Tuning a minibinder against Hymenolepis diminuta dynein light chain

This site on the dynein light chain of Hymenolepis diminuta asks a binder to handle several kinds of chemistry at once. A strand offers backbone hydrogen bonds, hydrophobic and aromatic side chains lie in and around it, and a neighboring helix carries both positive and negative charges.

The target sequence is: MFRYSRSQQQEQTFSPEERLEVLSTKMSRNMEQDALDVASRALQRSREPREIAQYIKKEFDEKYEPNWHCIVGNHFGSYVTHIENNFIYFSQGRTAILLFKTS

The starting binder, 65 residues long, is: QIEILVRKVAGLTEEELKKYDVNYGFTVDDKDNTKYALELVDKEKGTSTLYIATSEGKVLEVLKQ

A model of the two together, with the target as the first chain:
């Protein structure tokens, strides 16, 4: 019995330093999982912060209706405490991603 | 260069800016134009303001804590 961990390798597709970590969120579990999936695809496609932000925003605007904002950069801890509606704040290494809806 | 943008966006002198820690990131608007997200954290009070701005320093949105 060997090689039955391939389906679990999707959880291990990313190295530890590439693993997305949710730091704070206020959204449904389904939406949270969608955000992680979309971010994972964005990070696989590009390492350019602008392109990552664009990809995630467009995917969420399309699936969950406008207006979503996605910010990619370094730490945003203080801003996150201001967000009252659907948001997720997560990171991969030193890259922080904030996705939130306005209106 | 990012300092110049931050000072213009926040309306701060060079001396006043020293009271803040600055974090920044990138975002895009609905027309795919790149914008800056600039977070200024008051070192003494710990309060913060997030600006969404153009590269020219036009403020599009201000969020305060």
């Amino acid at each position: 019995m060997f090689r039955y961990s391939r389906s679990q390798q999707q959880e291990q597709t990313f190295s530890p330093e590439e693993r997305l970590e949710v730091l704070s969120t206020k959204m449904s579990r389904n939406m949270e999982q969608d955000a992680l999936d979309v971010a994972s695809r964005a990070l696989q496609r590009s390492r350019e912060p602008r392109e990552i932000a664009q990809y995630i925003k467009k995917e969420f605007d399309e699936k969950y209706e406008p207006n979503w904002h996605c910010i990619v950069g370094n730490h945003f801890g203080s801003y996150v405490t201001h967000i009252e509606n659907n948001f997720i704040y997560f990171s991969q290494g030193r890259t922080a991603i904030l996705l939130f809806k306005t209106s | 260069q990012i300092e110049i943008l931050v000072r213009k966006v926040a309306g701060l002198t060079e001396e006043e800016l020293k009271k803040y820690d600055v974090n920044y990131g990138f975002t895009v608007d609905d027309k795919d134009n790149t914008k800056y997200a600039l977070e200024l954290v008051d070192k003494e009070k710990g309060t913060s303001t997030l600006y969404i701005a153009t590269s020219e320093g036009k403020v599009l949105e201000v969020l305060k804590q």

All structures here, and all verdicts on binding, come from computation rather than measurement. At the start, the binder's first strand hydrogen-bonds to the backbone of target C70, V72 and H75, while binder D30 and D32 form salt bridges with target K57 and K58. Each trial makes a few swaps in the incumbent, meaning the best design so far, and is judged against it.

Trial 1 is E39Q/L50I. Binder E39, on the second strand, lies against target F76 and hydrogen-bonds to the backbone of S78 and Y79, while binder L50, on the third, rests on target Y79. The double swap is predicted to leave affinity about the same, so the starting design stays. Q39 only grazes that target loop, and I50 brushes target I71, F76, V80 and L98. The contacts don't explain why this looser fit costs so little.

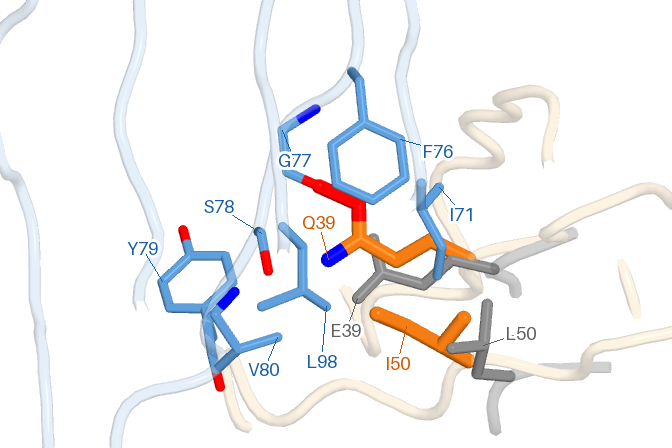
E39Q/L50I, with old side chains in gray, new ones in orange and target residues, including I71, F76 and Y79, in blue. Each close-up shows one of several predicted models, with close polar atoms joined by dashes; the discussion ignores those that don't recur across predictions.

Trial 2 is G25T/G46E. Binder G25, on the first strand, lightly touches target I71, V72, G73 and F76, and G46, on the third, skims target S78. As modeled, the pair appears to impair binding and is dropped. No reliable pose emerges, so there are no new contacts to read. One possibility is that a side chain at 25 crowds the strand pairing.

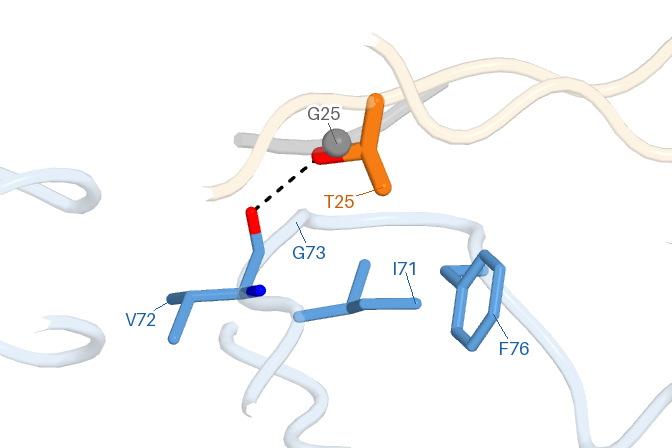
G25T beside target I71, V72, G73 and F76.

Trial 3 is T27F/V28Y/I52E. Binder T27 hydrogen-bonds to the backbone of target C70 and leans on I71, its neighbor V28 meets target Q54, and third-strand I52 grazes target I71. Predicted affinity is diminished versus the incumbent, which stays. The binder cannot be placed with confidence. Two bulky rings on the pairing strand or a charge near a hydrophobic patch could each be responsible.

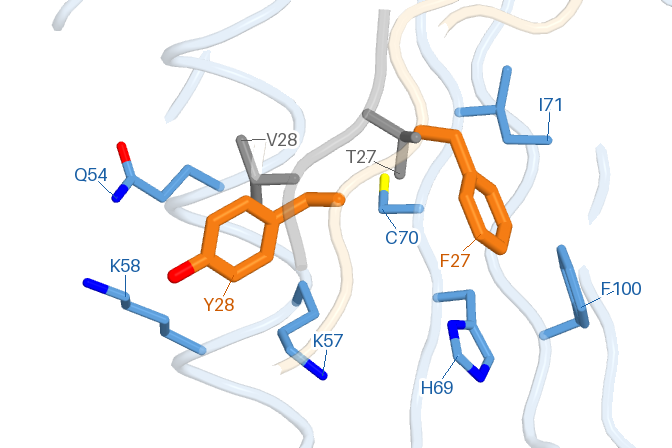
V28Y and T27F with target residues including Q54, K57, C70 and I71.

Trial 4 is A37I/Q65L. Binder A37, on the second strand, sits against target I71, and the terminal Q65 just reaches target S78, T81 and H82. The computed effect on binding is essentially null, and neither swap is kept. I37 still meets target I71, and L65 settles on target S78 and H82. Binder V28 also gains target R50, while binder E39 and S48 hydrogen-bond to target S78. Extra contacts evidently need not improve a design.

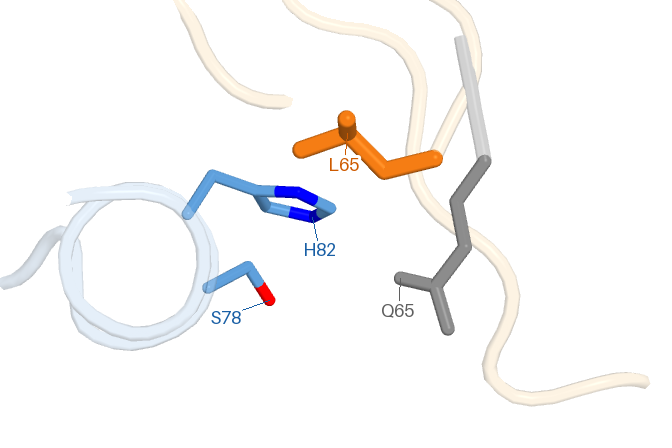
Q65L near target S78 and H82, with the old binder laid onto the new pose.

Trial 5 is G25N/F26L/D30N. Binder G25 skims the target strand, and F26 covers target P49 while pairing backbone to backbone with V72. Binder D30, in a loop, bridges to target K57 but lies near the like-charged target D61. These swaps are predicted to compromise affinity and are discarded. The model finds no dependable pose. That echoes the earlier replacement of G25, though the blame cannot be assigned to one swap.

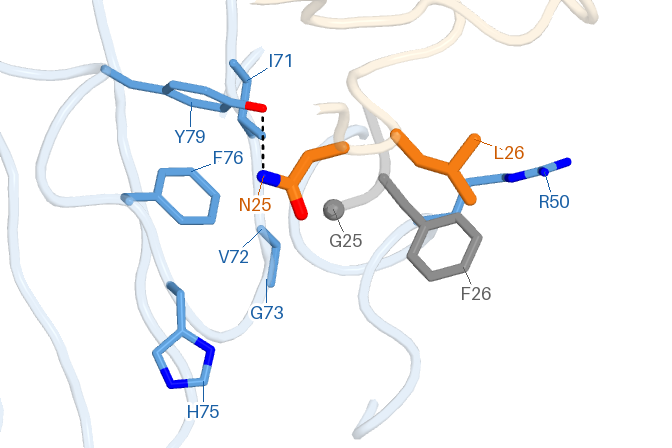
G25N and F26L with target residues including R50, V72, G73 and F76.

Trial 6 is V6A/F26I. Binder V6, in the first helix, has no lasting target contact, and the F26 ring lies on target P49. The modeled pair appears to enhance binding, and it becomes the incumbent. I26 keeps the backbone bond to target V72 and touches both P49 and R50. Binder V28 also picks up target R50, and binder E39 target Y79. Isoleucine's branched side chain favors strands and may fit this helix better than a ring, although V6A could contribute.

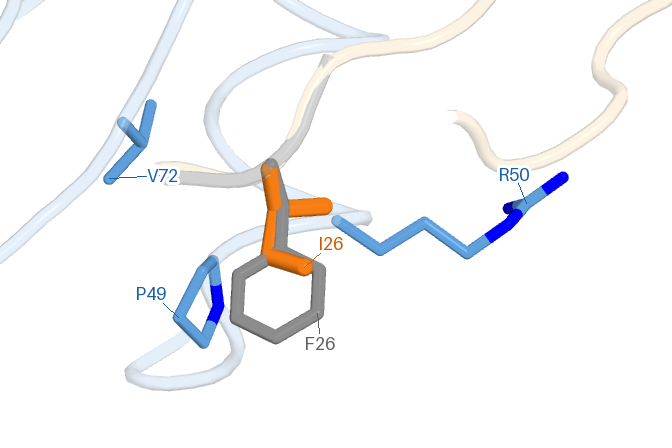
F26I with target P49, R50 and V72.

Trial 7 is D30N/K35L/E61L. Binder D30 has its salt bridge to target K57 and its uneasy proximity to target D61. Binder K35 and E61, on the second and fourth strands, make no consistent target contact. Predicted affinity improves over the incumbent, and all three swaps carry forward. N30 hydrogen-bonds to target K57, and binder L61 lies against target H69 and F100. Binder L50 gains target I71, while E39 loses its packing with target Y79. Relief of charge repulsion and a wider hydrophobic patch are both plausible causes.

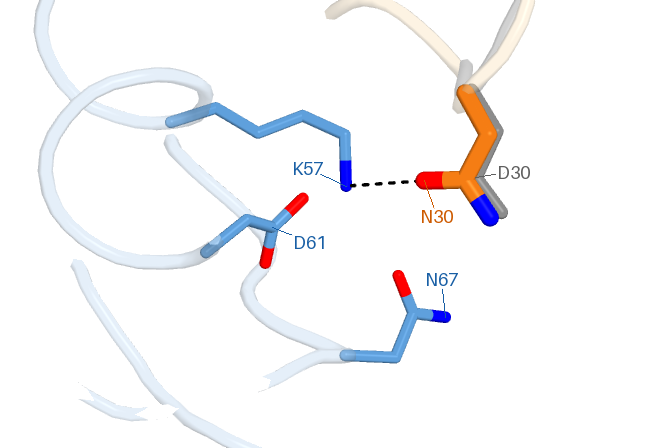
D30N with target K57, D61 and N67.

Trial 8 is I26F/N30D/E39Q. Binder I26 contacts target P49, R50 and V72, N30 bonds to target K57, and E39 now bonds to the backbone of target G77. The computed effect on binding is unfavorable, so the incumbent holds. F26 gives up target R50, D30 regains the salt bridge along with the nearby like charge, and Q39 trades its hydrogen bond for contact with target Y79. Undoing two previously adopted swaps probably matters, but Q39 may too.

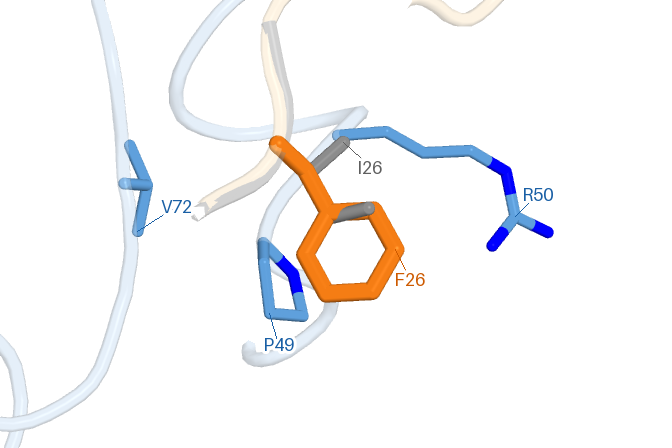
I26F with target P49, R50 and V72.

Trial 9 is E39D/L60K. Binder E39 hydrogen-bonds to the backbone of target G77, and fourth-strand L60 has no stable target contact. The pair is predicted to boost affinity and gives the new incumbent. D39 makes the same bond and K60 still doesn't engage the target, so the contacts leave the gain unexplained. A shorter acid may lose less freedom on binding, or lysine may suit the binder's own surface.

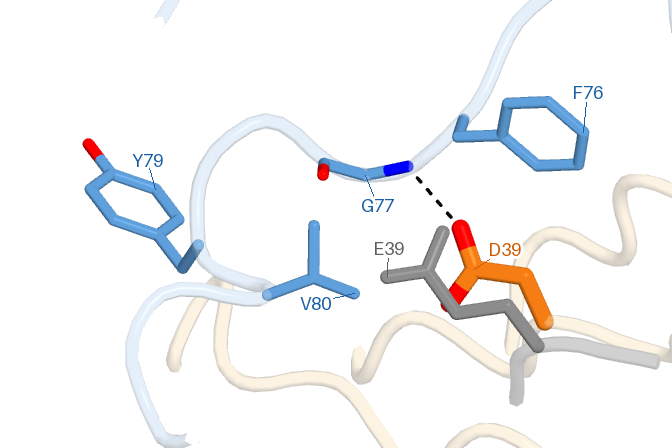
E39D beside target F76, G77, Y79 and V80.

Trial 10 is I26V/I52T/L63Y. Binder I26 rests on target P49 and R50, I52 brushes target H69 and I71, and fourth-strand L63 by now sits on target I83 and F100. In the model, this combination appears to impair binding, and it is set aside. V26 keeps the same partners, T52 loses touch, and Y63 adds a hydrogen bond to the backbone of target E84. Binder N23 gains target G77, and binder D39 and V41 gain target T81, but binder L61 comes off target F100 and Q65 off target H82. The new contacts may not repay the lost hydrophobic packing.

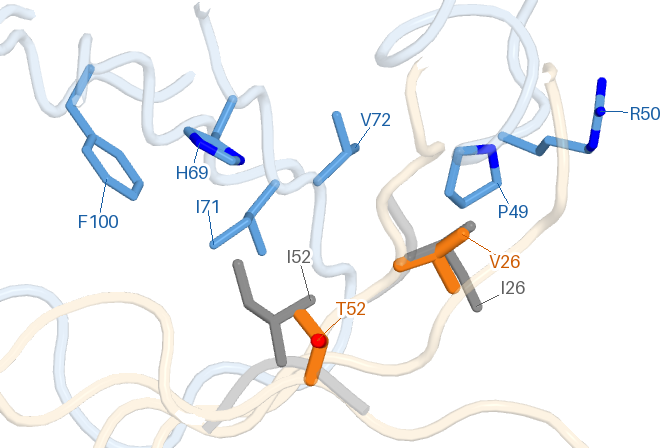
I26V and I52T with target residues including P49, R50, H69 and I71.

Trial 11 is G25Y/L50Y/I52F. Binder G25 lies close to target I71 through G73 and F76, L50 nestles against target I71 and F100, and I52 grazes target H69 and I71. Predicted affinity falls far below that of the incumbent, which stays. No trustworthy pose results. Three added rings probably overfill the space around target I71, and once again a design without G25 has no clear way to sit.

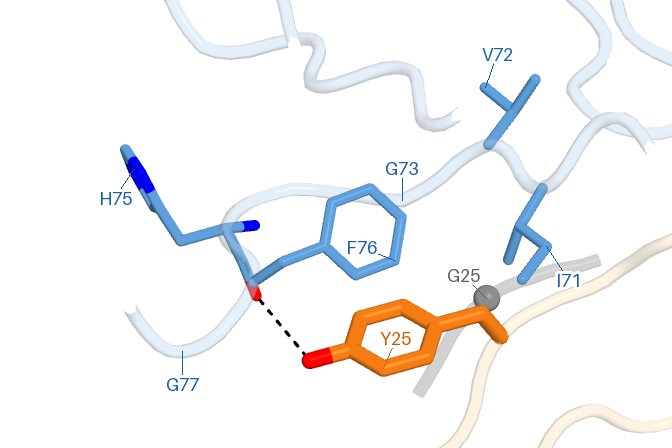
G25Y with target residues including I71, V72, G73 and F76.

Trial 12 is I26Q/D39Q/L61E. Binder I26 leans on target P49 and R50, D39 bonds to target G77, and L61 covers target H69 and F100. The computed effect on binding is strongly unfavorable, and nothing is kept. Q26 retains target P49 and V72 but exchanges packing on R50 for a bond to its backbone. Q39 leaves target G77 for Y79, and binder E61 disengages. The large drop likely reflects several anchors weakening together.

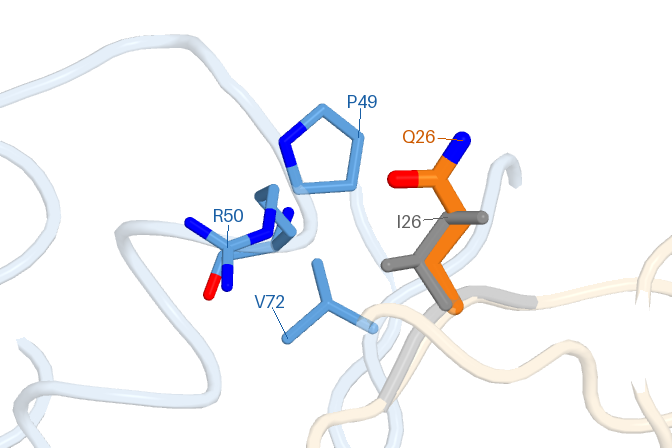
I26Q with target P49, R50 and V72.

Trial 13 is I26L/V28I. Both binder residues face the target helix, I26 at P49 and R50, and V28 at R50 and Q54. The pair is expected to compromise affinity, so the incumbent remains. L26 keeps only the backbone bond to target V72, whereas I28 holds its partners and adds target A53. The lost packing makes position 26 the likelier culprit. Leucine and isoleucine are the same size, which suggests that the branch point matters.

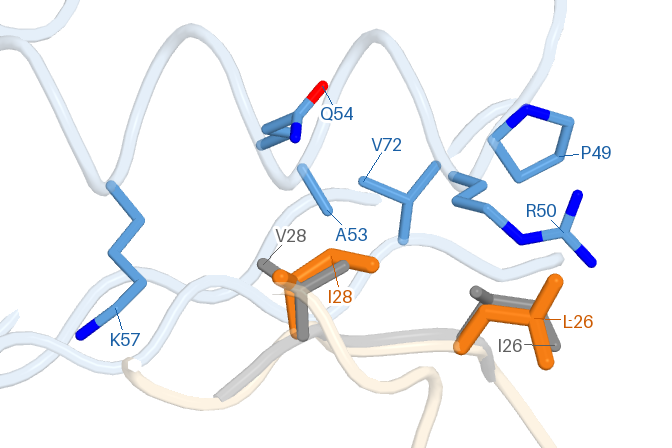
I26L/V28I with target residues including P49, R50, A53 and Q54.

Trial 14 is K19N/I26F. Binder K19, in the second helix, has no regular target contact, while I26 spans target P49 and R50. The modeled change appears to weaken binding and is not adopted. N19 likewise makes no lasting contact, and F26 holds target P49 and V72 but loses R50. This supports isoleucine over phenylalanine, though an indirect effect of K19N cannot be excluded.

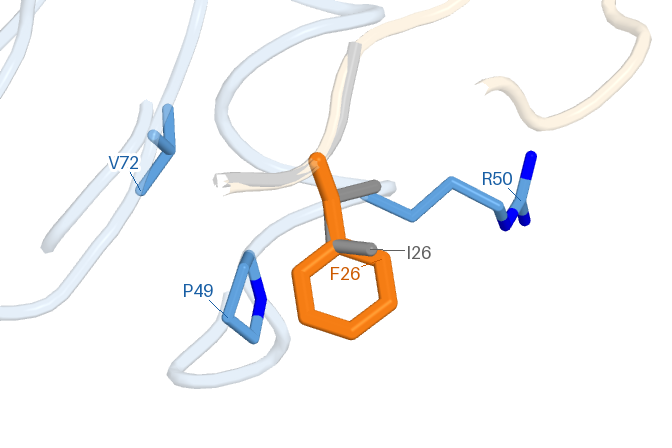
I26F shown against target P49, R50 and V72.

Trial 15 is I26Y/V28Y/T34Y. Binder I26 and V28 together cover target P49, R50 and Q54, and second-strand T34 hydrogen-bonds to target R50. Predicted affinity is lower than the incumbent's, and the swaps are dropped. Y26 keeps the old partners, Y28 lies across target Q54, K57 and K58, and Y34 presses on target R50 and Q54, bonding to the latter. Meanwhile binder N30 loses target K57, and binder D32 loses target Q54 and K58. The tyrosines seem to displace a polar network worth more than their packing.

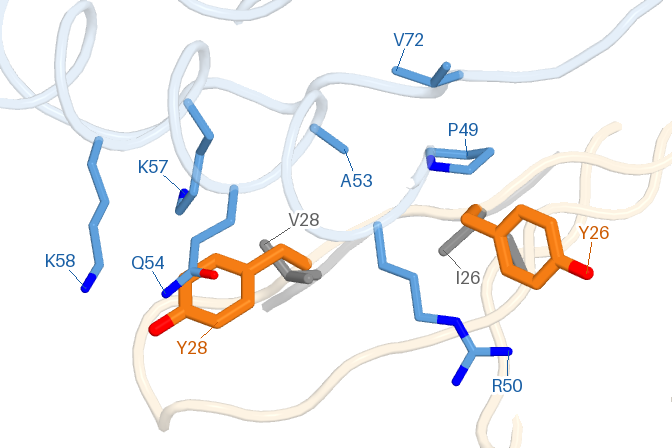
I26Y and V28Y with target residues including P49, R50, Q54, K57 and K58.

Trial 16 is N30D/D39E/L63N. Binder N30 bonds to target K57, D39 bonds to the backbone of target G77, and L63 rests on target I83 and F100. The predicted effect on binding is unfavorable, leaving the incumbent in place. D30 hardly reaches target K57, E39 keeps its bond and adds packing with target G77, and N63 loses both hydrophobic partners. The losses at 30 and 63 are plausible causes, and the longer acid may also cost something.

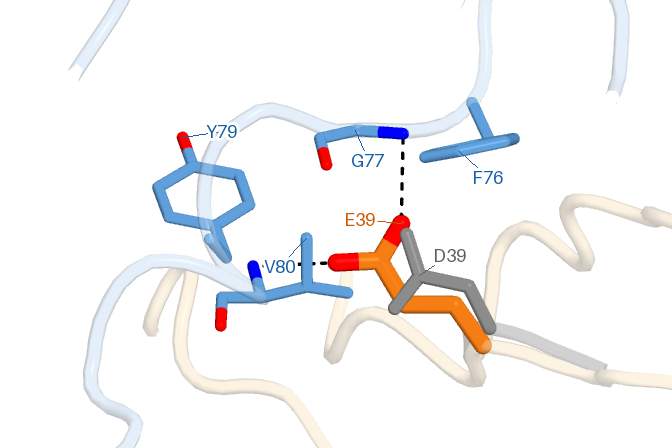
D39E beside target F76, G77, Y79 and V80.

The best design overall comes from trial 9 and carries V6A/F26I/D30N/K35L/E39D/L60K/E61L. It is predicted to bind far better than the start, with a confidently modeled interface.

Its sequence is: QIEILARKVAGLTEEELKKYDVNYGITVDNKDNTLYALDLVDKEKGTSTLYIATSEGKVKLVLKQ

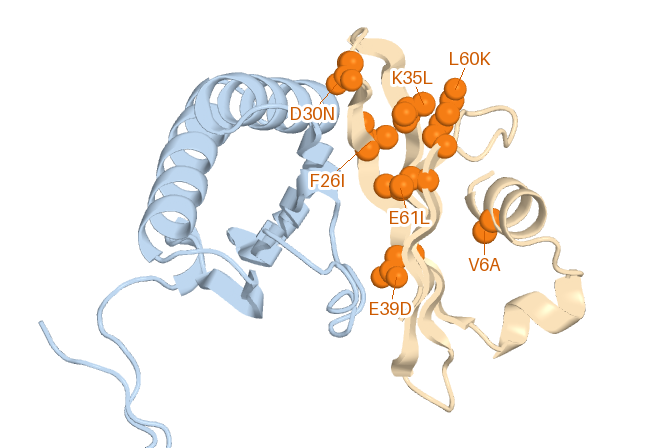
The whole final complex, with the target in pale blue, the binder in pale orange and side chains that differ from the start as orange spheres.

The predictions favor a binder whose first strand pairs closely with the target, through I26 to target V72 and T27 to target C70. Glycine looks safest at binder position 25, since every design replacing it lacks a reliable pose, albeit always alongside other swaps. Against the target helix they favor compact, branched side chains, isoleucine at 26 and valine at 28, backed by polar ones: neutral N30 for target K57, acidic D32 for target Q54 and K58, and T34 for target R50.

Elsewhere they favor a short acid at binder position 39 for the backbone of target G77, and leucines at 50, 61 and 63 over the target patch of H69, I71, I83 and F100. Because the swaps come in groups, these preferences are inferences. On that basis, avoid crowding the first strand with aromatic rings, placing an acid beside target D61, or putting glutamate or asparagine where the leucines meet target F100.